Designing a nanobody against a yippee-like protein

How does a binder grip a surface where greasy side chains lie among polar groups and exposed backbone? It must cover the hydrocarbon while giving the polar atoms partners to replace the water they lose. That is the problem at this site on a metazoan yippee-like protein, and the binder is a 123-residue nanobody. Every structure and binding effect described here is a computer prediction, not a measurement.

Target sequence: MVRISKPKTFQAYLDDCHRRYSCAHCRAHLANHDDLISKSFQGSQGRAYLFNSVVNVGCGPAEERVLLTGLHAVADIHCNCKTTLGWKYEQAFESSQKYKEGKYIIELNHMIKDNGWD

Starting nanobody: QVQLVESGGGLVQAGGSLRLSCAASGFTVSTNQMGWYRQAPGKEREFVAAIESSGGSTYYADSVKGRFTISRDNAKNTVYLQMNSLKPEDTAVYYCAVANTKGPGGGESVGYWGQGTQVTVSS

Modelled complex:
């Protein structure tokens, strides 16, 4: 397996994590599998995963949207390479949905598994 | 052509029960997130209940938790809302909703609404 390394910056590197998700377009590290909360989400282009934290993403402005589970404020998220990845839940107005606040959705078709996978 | 047709509303005394039905056409309820919202006069439309497309996980507004149950019957392509221990505060038009699998918010955004069914709970 060829190790892909990038120059170190203030942004986090996941080189020491066992199982990693990376951007399908530019291969920037995005998330540690250990931060995966749920695989049971849906994005606009298929399945999506909910993560506790991610790296190397920027957020757009938060907008209120009516979801099936109530009103939410969400912000689109993009890779540093500007590829759209998914969204961040900024606020959930229903108590049953508060567990999503501060968490990130990345759509499966925007990421690859590139380290430590069986 | 997505269509959602609610039925089962009506007048009921406080403490009573009703079951709302939402017959769906143009899509399959088992593969879509479905839900119920309600709107009382002079108030904004508010979330009531939702059921996920697979696994059947359910979510409820705090005001109805323990009293209302969302379910579905895949053979009839229908979603239900069983409403027990009804209160005057539950008086509203109830709307069935289905998520849009495309567009902003992914498969979670409401894409289509039914026309609504009136539920009136007298004290």
């Amino acid at each position: 397996m060829v190790r892909i390394s990038k120059p170190k910056t203030f942004q986090a590197y996941l080189d020491d994590c066992h199982r990693r998700y990376s951007c399908a377009h530019c291969r920037a590290h995005l998330a540690n599998h250990d931060d995966l909360i749920s695989k049971s989400f849906q994005g606009s282009q298929g399945r999506a995963y909910l993560f506790n934290s991610v790296v190397n993403v920027g957020c757009g402005p938060a907008e209120e949207r009516v979801l099936l589970t109530g009103l939410h404020a969400v912000a689109d998220i993009h890779c540093n390479c500007k590829t759209t990845l998914g969204w961040k839940y900024e606020q959930a107005f229903e108590s049953s949905q508060k567990y999503k606040e501060g968490k990130y959705i990345i759509e499966l078709n925007h990421m690859i598994k590139d380290n430590g996978w069986d | 052509q997505v269509q959602l047709v609610e039925s089962g509303g009506g007048l009921v005394q406080a403490g009573g029960s009703l079951r709302l039905s939402c017959a769906a056409s143009g899509f399959t309820v088992s593969t879509n997130q479905m839900g119920w919202y309600r709107q009382a006069p002079g108030k904004e439309r508010e979330f009531v209940a939702a059921i996920e497309s697979s696994g059947g996980s359910t979510y409820y507004a705090d005001s109805v938790k323990g009293r209302f149950t969302i379910s579905r019957d895949n053979a009839k392509n229908t979603v239900y809302l069983q409403m027990n221990s009804l209160k005057p505060e539950d008086t509203a038009v109830y709307y069935c909703a289905v998520a849009n699998t495309k567009g902003p918010g992914g498969g979670e955004s409401v894409g289509y609404w039914g026309q609504g069914t009136q539920v009136t709970v007298s004290s």

Numbering runs sequentially along each chain, without an antibody scheme. At the outset, the nanobody's framework and CDR3 embrace the target's Val66 to Gly70 stretch, a strand running into a loop. Each trial edits the working design, meaning the best nanobody so far.

1. G103N, E108L and S109H all alter CDR3. Gly103 grazes target Ser44, and Ser109 brushes target Val66, Leu67 and Leu68. Glu108 lies against target Phe41 and Leu67 and hydrogen-bonds to Tyr89 and the Leu68 backbone. Is it true that this variant is predicted to bind less tightly? It is, by a wide margin, and it is dropped. No reliable complex emerges. Leucine cannot make glutamate's side-chain hydrogen bond, but any of the edits could be responsible.

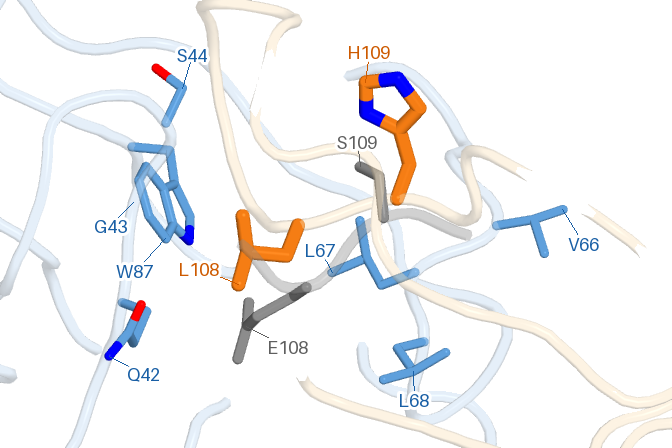
E108L and S109H near target Val66, Leu67 and Leu68, with old side chains gray, new ones orange and target residues blue. Here and below, any dashes link polar atoms that lie close in one sampled model; the text follows the consensus of the predictions, so the two can differ.

2. A97Y replaces a small residue at the base of CDR3 that only skims target Leu68. Is the predicted effect enhancing, neutral or detrimental? Strongly detrimental, so alanine stays. The model finds no convincing way to dock the variant, probably because a tyrosine ring needs more room than this position offers.

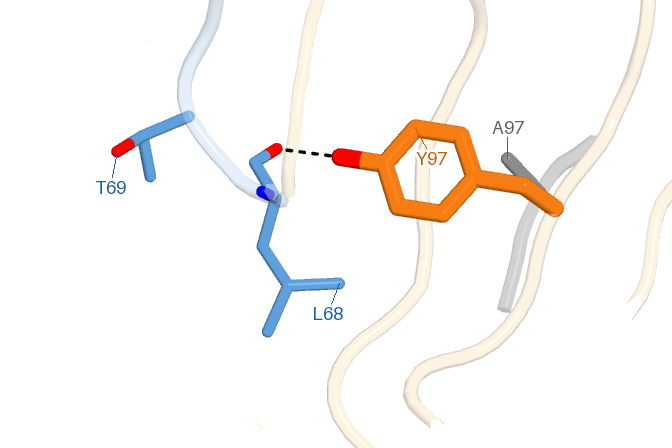
A97Y with target Leu68 and Thr69.

3. Q33D shortens and charges a CDR1 side chain that rests on target Leu68. Does it enhance predicted binding? No, binding is essentially unaltered, and glutamine stays. Asp33 still meets the leucine. Binder Ala50 shifts from target Thr69 to Leu68, while binder Tyr59 and Val110 loosen against target Thr69 and Val66, a reshuffle with no net benefit.

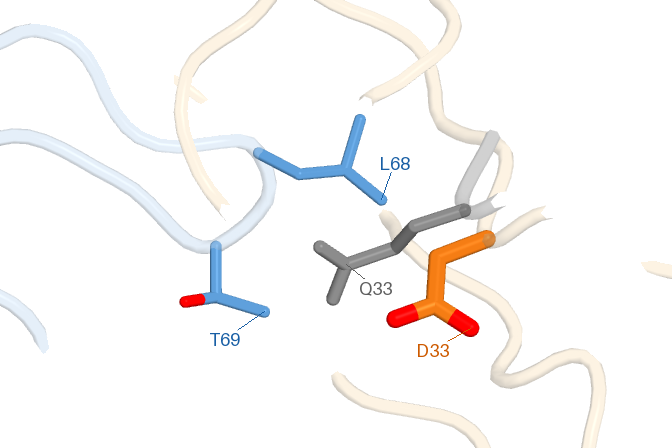
Q33D with target Leu68 and Thr69.

4. Y59V, G107E and E108R come together. In CDR2, Tyr59 leans on target Thr69. Gly107 makes a backbone hydrogen bond with target Gln42, and Glu108 has the contacts described earlier. Would you agree that this variant is a better predicted binder? You should disagree; it is modelled as worse and is set aside. Glu107 reaches target Leu67, Trp87 and Tyr89 and forms a salt bridge with Lys100. However, the Gln42 bond goes, Arg108 keeps only its backbone bond, and Val59 hardly reaches the target. Those losses plausibly outweigh the new ion pair.

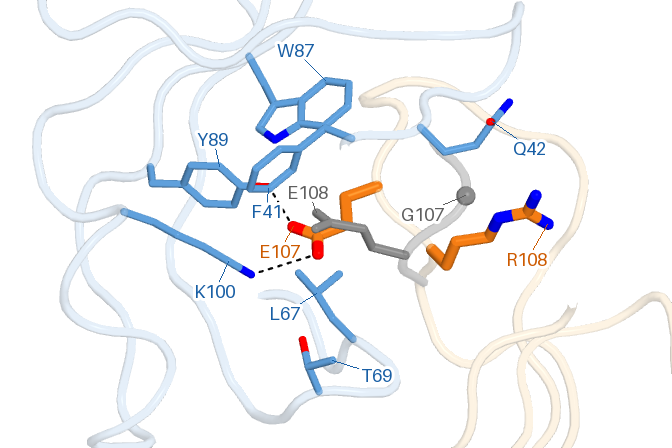
E108R and G107E with target Phe41, Gln42, Leu67, Trp87, Tyr89 and Lys100.

5. Y59R, G105N and S109L replace the tyrosine on target Thr69, a glycine glancing off target Arg65, and the serine beside target Val66 to Leu68. True or false: is weaker binding predicted? True, far weaker, and nothing is kept. With no dependable pose, the cause is unclear, though this is another poor result involving a larger residue at binder position 109.

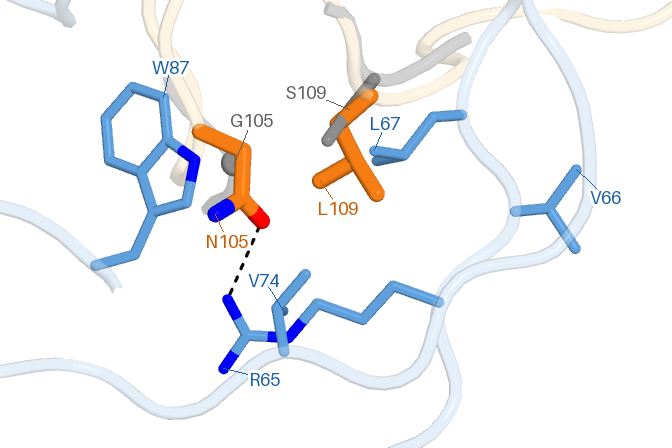
G105N and S109L with target Arg65, Val66, Leu67, Val74 and Trp87.

6. Q33Y, S109W and V110M enlarge three residues around target Leu68. Gln33 rests on it, Ser109 brushes it, and Val110 contacts both it and target Val66, with a backbone hydrogen bond to the latter. Should the computed effect be classed as helpful, neutral or harmful? Very harmful, and the edits are discarded. The complex cannot be modelled with confidence. Crowding is a reasonable guess, although no edit can be singled out.

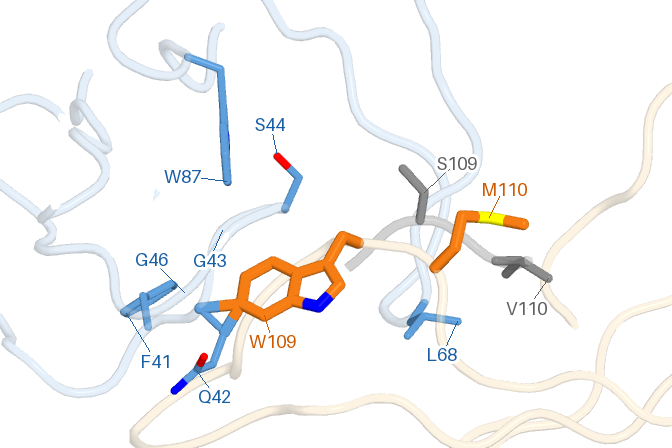
S109W and V110M with target Phe41, Gln42, Leu68 and Trp87.

7. P104R changes a CDR3 proline that has no lasting contact with the target. Does the modelled binding improve? No, it stays about level, and proline remains. Arg104 merely grazes target Ser44, so its charge apparently finds no useful partner.

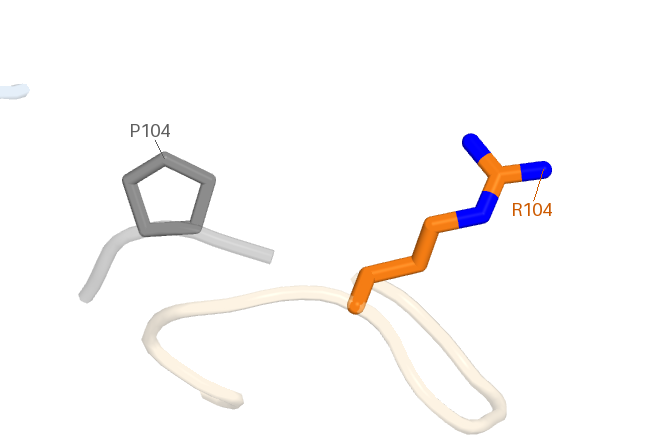
P104R, with the old binder laid onto the new pose and no target residue near enough to draw.

8. G105V adds a branched hydrocarbon side chain where glycine only glances off target Arg65. Do you agree that the variant should bind better? Agreement is warranted: it is predicted to bind better and becomes the working design. Val105 nestles among target Arg65, Leu67, Val74 and Trp87, while binder Pro104 and Val110 gain contact with target Arg65 and Leu67, respectively. Valine probably covers a greasy patch that glycine leaves open, and may also steady the loop.

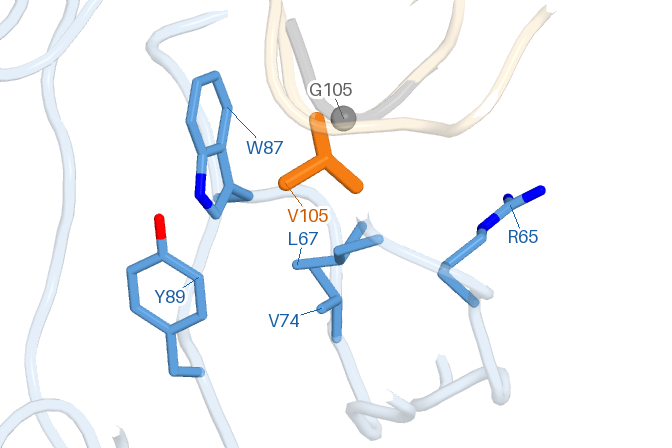
G105V with target Arg65, Leu67, Val74 and Trp87.

9. G107L replaces another CDR3 glycine, which now touches target Gln42 only lightly. Is it true that predicted binding falls? It is true, and the fall is steep, so glycine stays. Leu107 makes a backbone bond to target Gln42 and meets Gly43 and Ser44. Meanwhile, binder Val105 loses target Leu67 and Val74, and binder Pro104 loses target Arg65. The leucine seems to draw the loop away from a more valuable contact.

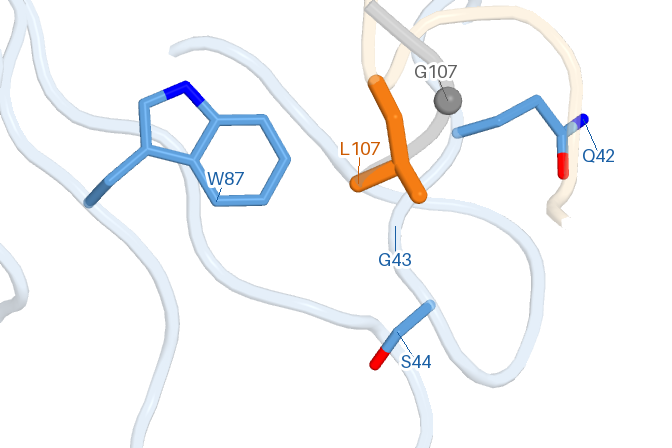
G107L with target Gln42, Gly43, Ser44 and Trp87.

10. Y59W, P104L and V105L enlarge the tyrosine on target Thr69, the proline on target Arg65, and the valine in the hydrophobic patch. Is the expected effect favorable, neutral or unfavorable? Unfavorable, and the working design stands. Both leucines keep their predecessors' partners, and Trp59 adds target Gln97. Only binder Val110's contact with target Leu67 lapses, so the contacts explain little of the decline.

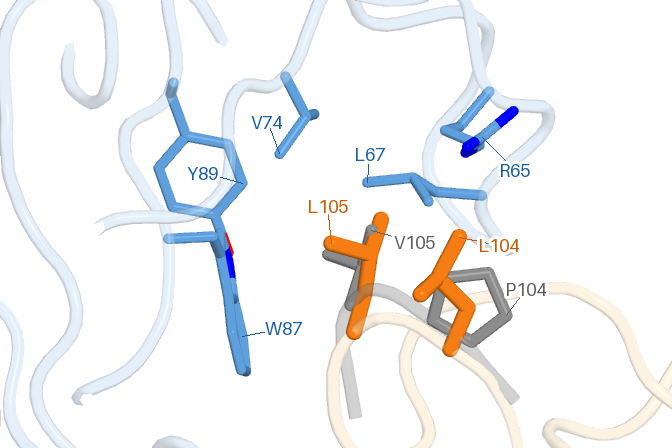
V105L and P104L with target Arg65, Leu67, Val74 and Trp87.

11. V105I, G106A and G107Y alter consecutive residues. Val105 occupies its patch, Gly106 skims target Gln42 to Ser44 and Trp87, and Gly107 grazes target Gln42. Do these edits strengthen predicted binding? No, they reduce it and are left behind. Tyr107 lies against target Gln42 and Gly43, but Ala106 has no stable contact, Ile105 only brushes target Arg65, and binder Pro104 loses that arginine. This echoes G107L, suggesting that bulk at 107 displaces the loop, though the other edits may contribute.

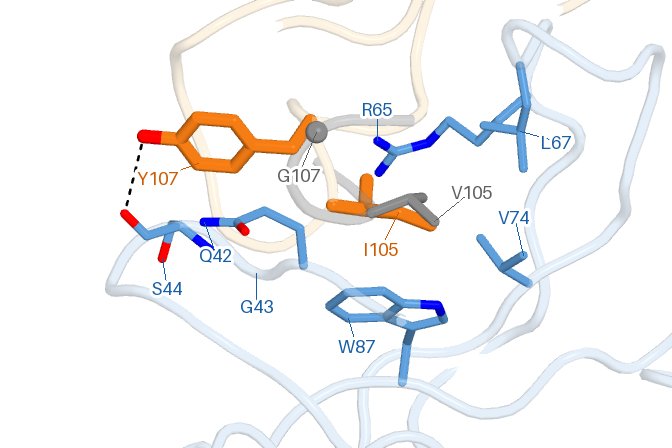
V105I and G107Y with target Gln42, Gly43, Arg65, Leu67, Val74 and Trp87.

12. E108Q removes a charge. In the working design, Glu108 contacts target Phe41 and Leu67, hydrogen-bonds to Tyr89 and the Leu68 backbone, and forms a salt bridge with Lys100. Would you accept the claim that the variant is a better predicted binder? You should not; it comes out about equal, and glutamate stays. Gln108 gives up the salt bridge and Phe41 but keeps Leu67 and both hydrogen bonds, which suggests that these matter more than the charge.

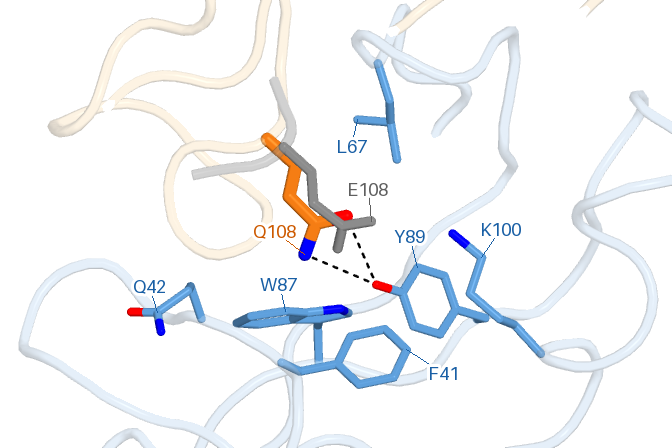
E108Q with target Phe41, Leu67, Tyr89 and Lys100.

13. M34L swaps a CDR1 residue that scarcely reaches target Leu68. True or false: does the model expect looser binding? False; predicted binding is roughly equal, and methionine is retained. Leu34 makes the same marginal contact, as might be expected when similar hydrophobic residues trade places away from the main contact surface.

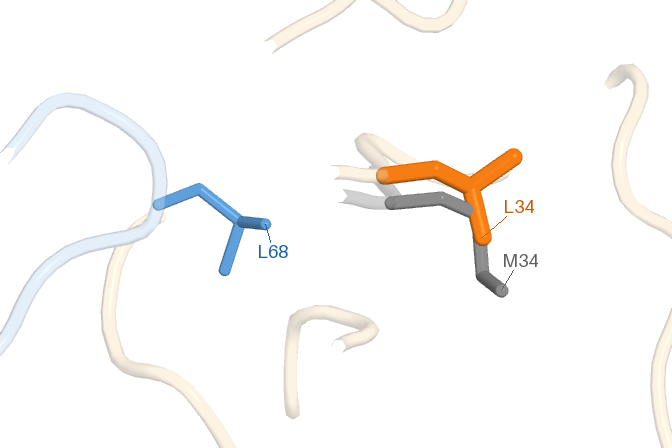
M34L with target Leu68.

14. S54I, A99G and T101S span two loops. Ser54 in CDR2 has no persistent target contact. In CDR3, Ala99 sits against target Leu68 and Thr101 skims target Ser44. Is the predicted effect enhancing, neutral or detrimental? Enhancing, and all three edits enter the working design. Ile54 reaches target Ser40 and Arg47, while Gly99 and Ser101 touch the target only faintly. Binder Tyr59 moves from target Thr69 to Ser96, Val105 loses target Arg65, and Val110 loses its backbone bond. Isoleucine may help by covering the hydrocarbon part of Arg47, but the trimmed CDR3 residues could matter too.

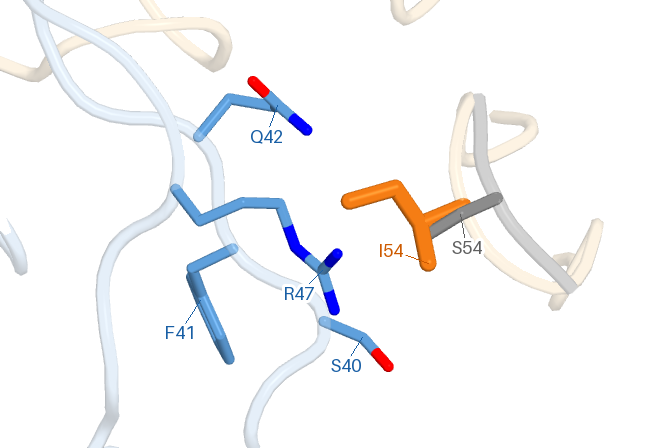
S54I with target Ser40, Phe41, Gln42 and Arg47, the old binder laid onto the new pose.

15. E52F replaces a CDR2 glutamate that just brushes target Ser40 and Tyr99. Does it enhance computed binding? Yes, it does, and the edit is kept. Phe52 settles against target Phe41 and Thr69, although binder Glu108 loses target Phe41 and binder Tyr59 loses target Ser96. An aromatic ring likely suits this partly nonpolar surface better than a carboxylate without a charged partner.

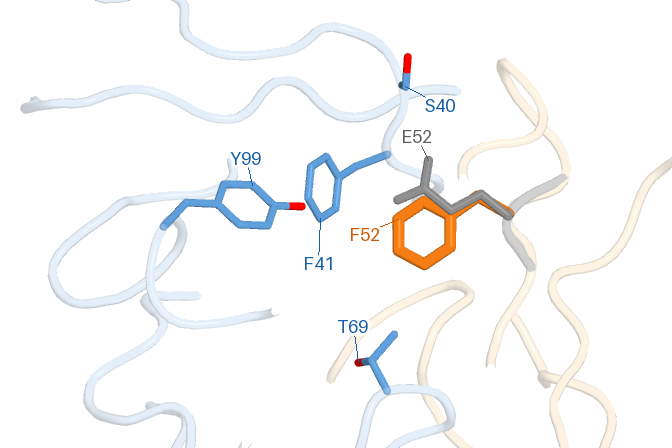
E52F with target Ser40, Phe41, Thr69 and Tyr99.

The best design overall carries E52F, S54I, A99G, T101S and G105V. Its modelled interface is confident, and it is predicted to bind far better than the starting nanobody.

Final nanobody: QVQLVESGGGLVQAGGSLRLSCAASGFTVSTNQMGWYRQAPGKEREFVAAIFSIGGSTYYADSVKGRFTISRDNAKNTVYLQMNSLKPEDTAVYYCAVGNSKGPVGGESVGYWGQGTQVTVSS

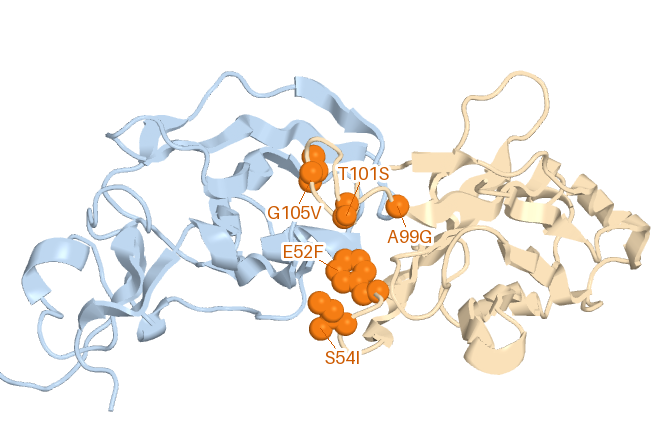
The final complex, with the target pale blue, the binder pale orange and the side chains that differ from the start shown as orange spheres.

What does this target want from a binder? The predictions favor a firm hold on its Val66 to Gly70 stretch, supplied by binder Tyr37, Phe47, Ala50 and Val110, with Tyr37 also hydrogen-bonding to the target backbone. Around that core they favor a compact hydrophobic residue at binder position 105 for target Leu67, Val74 and Trp87, and an aromatic ring at 52 for target Phe41 and Thr69. Isoleucine at 54 fits beside target Ser40 and Arg47, although it is never tested alone. Binder position 108 suits glutamate or glutamine, either of which can hydrogen-bond to target Tyr89. At the rim, binder Tyr59 and Asp62 end up hydrogen-bonded to target Tyr99 and Ser95, respectively.

The predictions disfavor bulk at binder positions 97 and 107, where alanine and glycine serve better. Enlarging Ser109 or replacing Tyr59 also accompanies weaker predicted binding, though always alongside other edits. Above all, they warn against gaining a new contact at the cost of lifting CDR3 off the target's hydrophobic patch.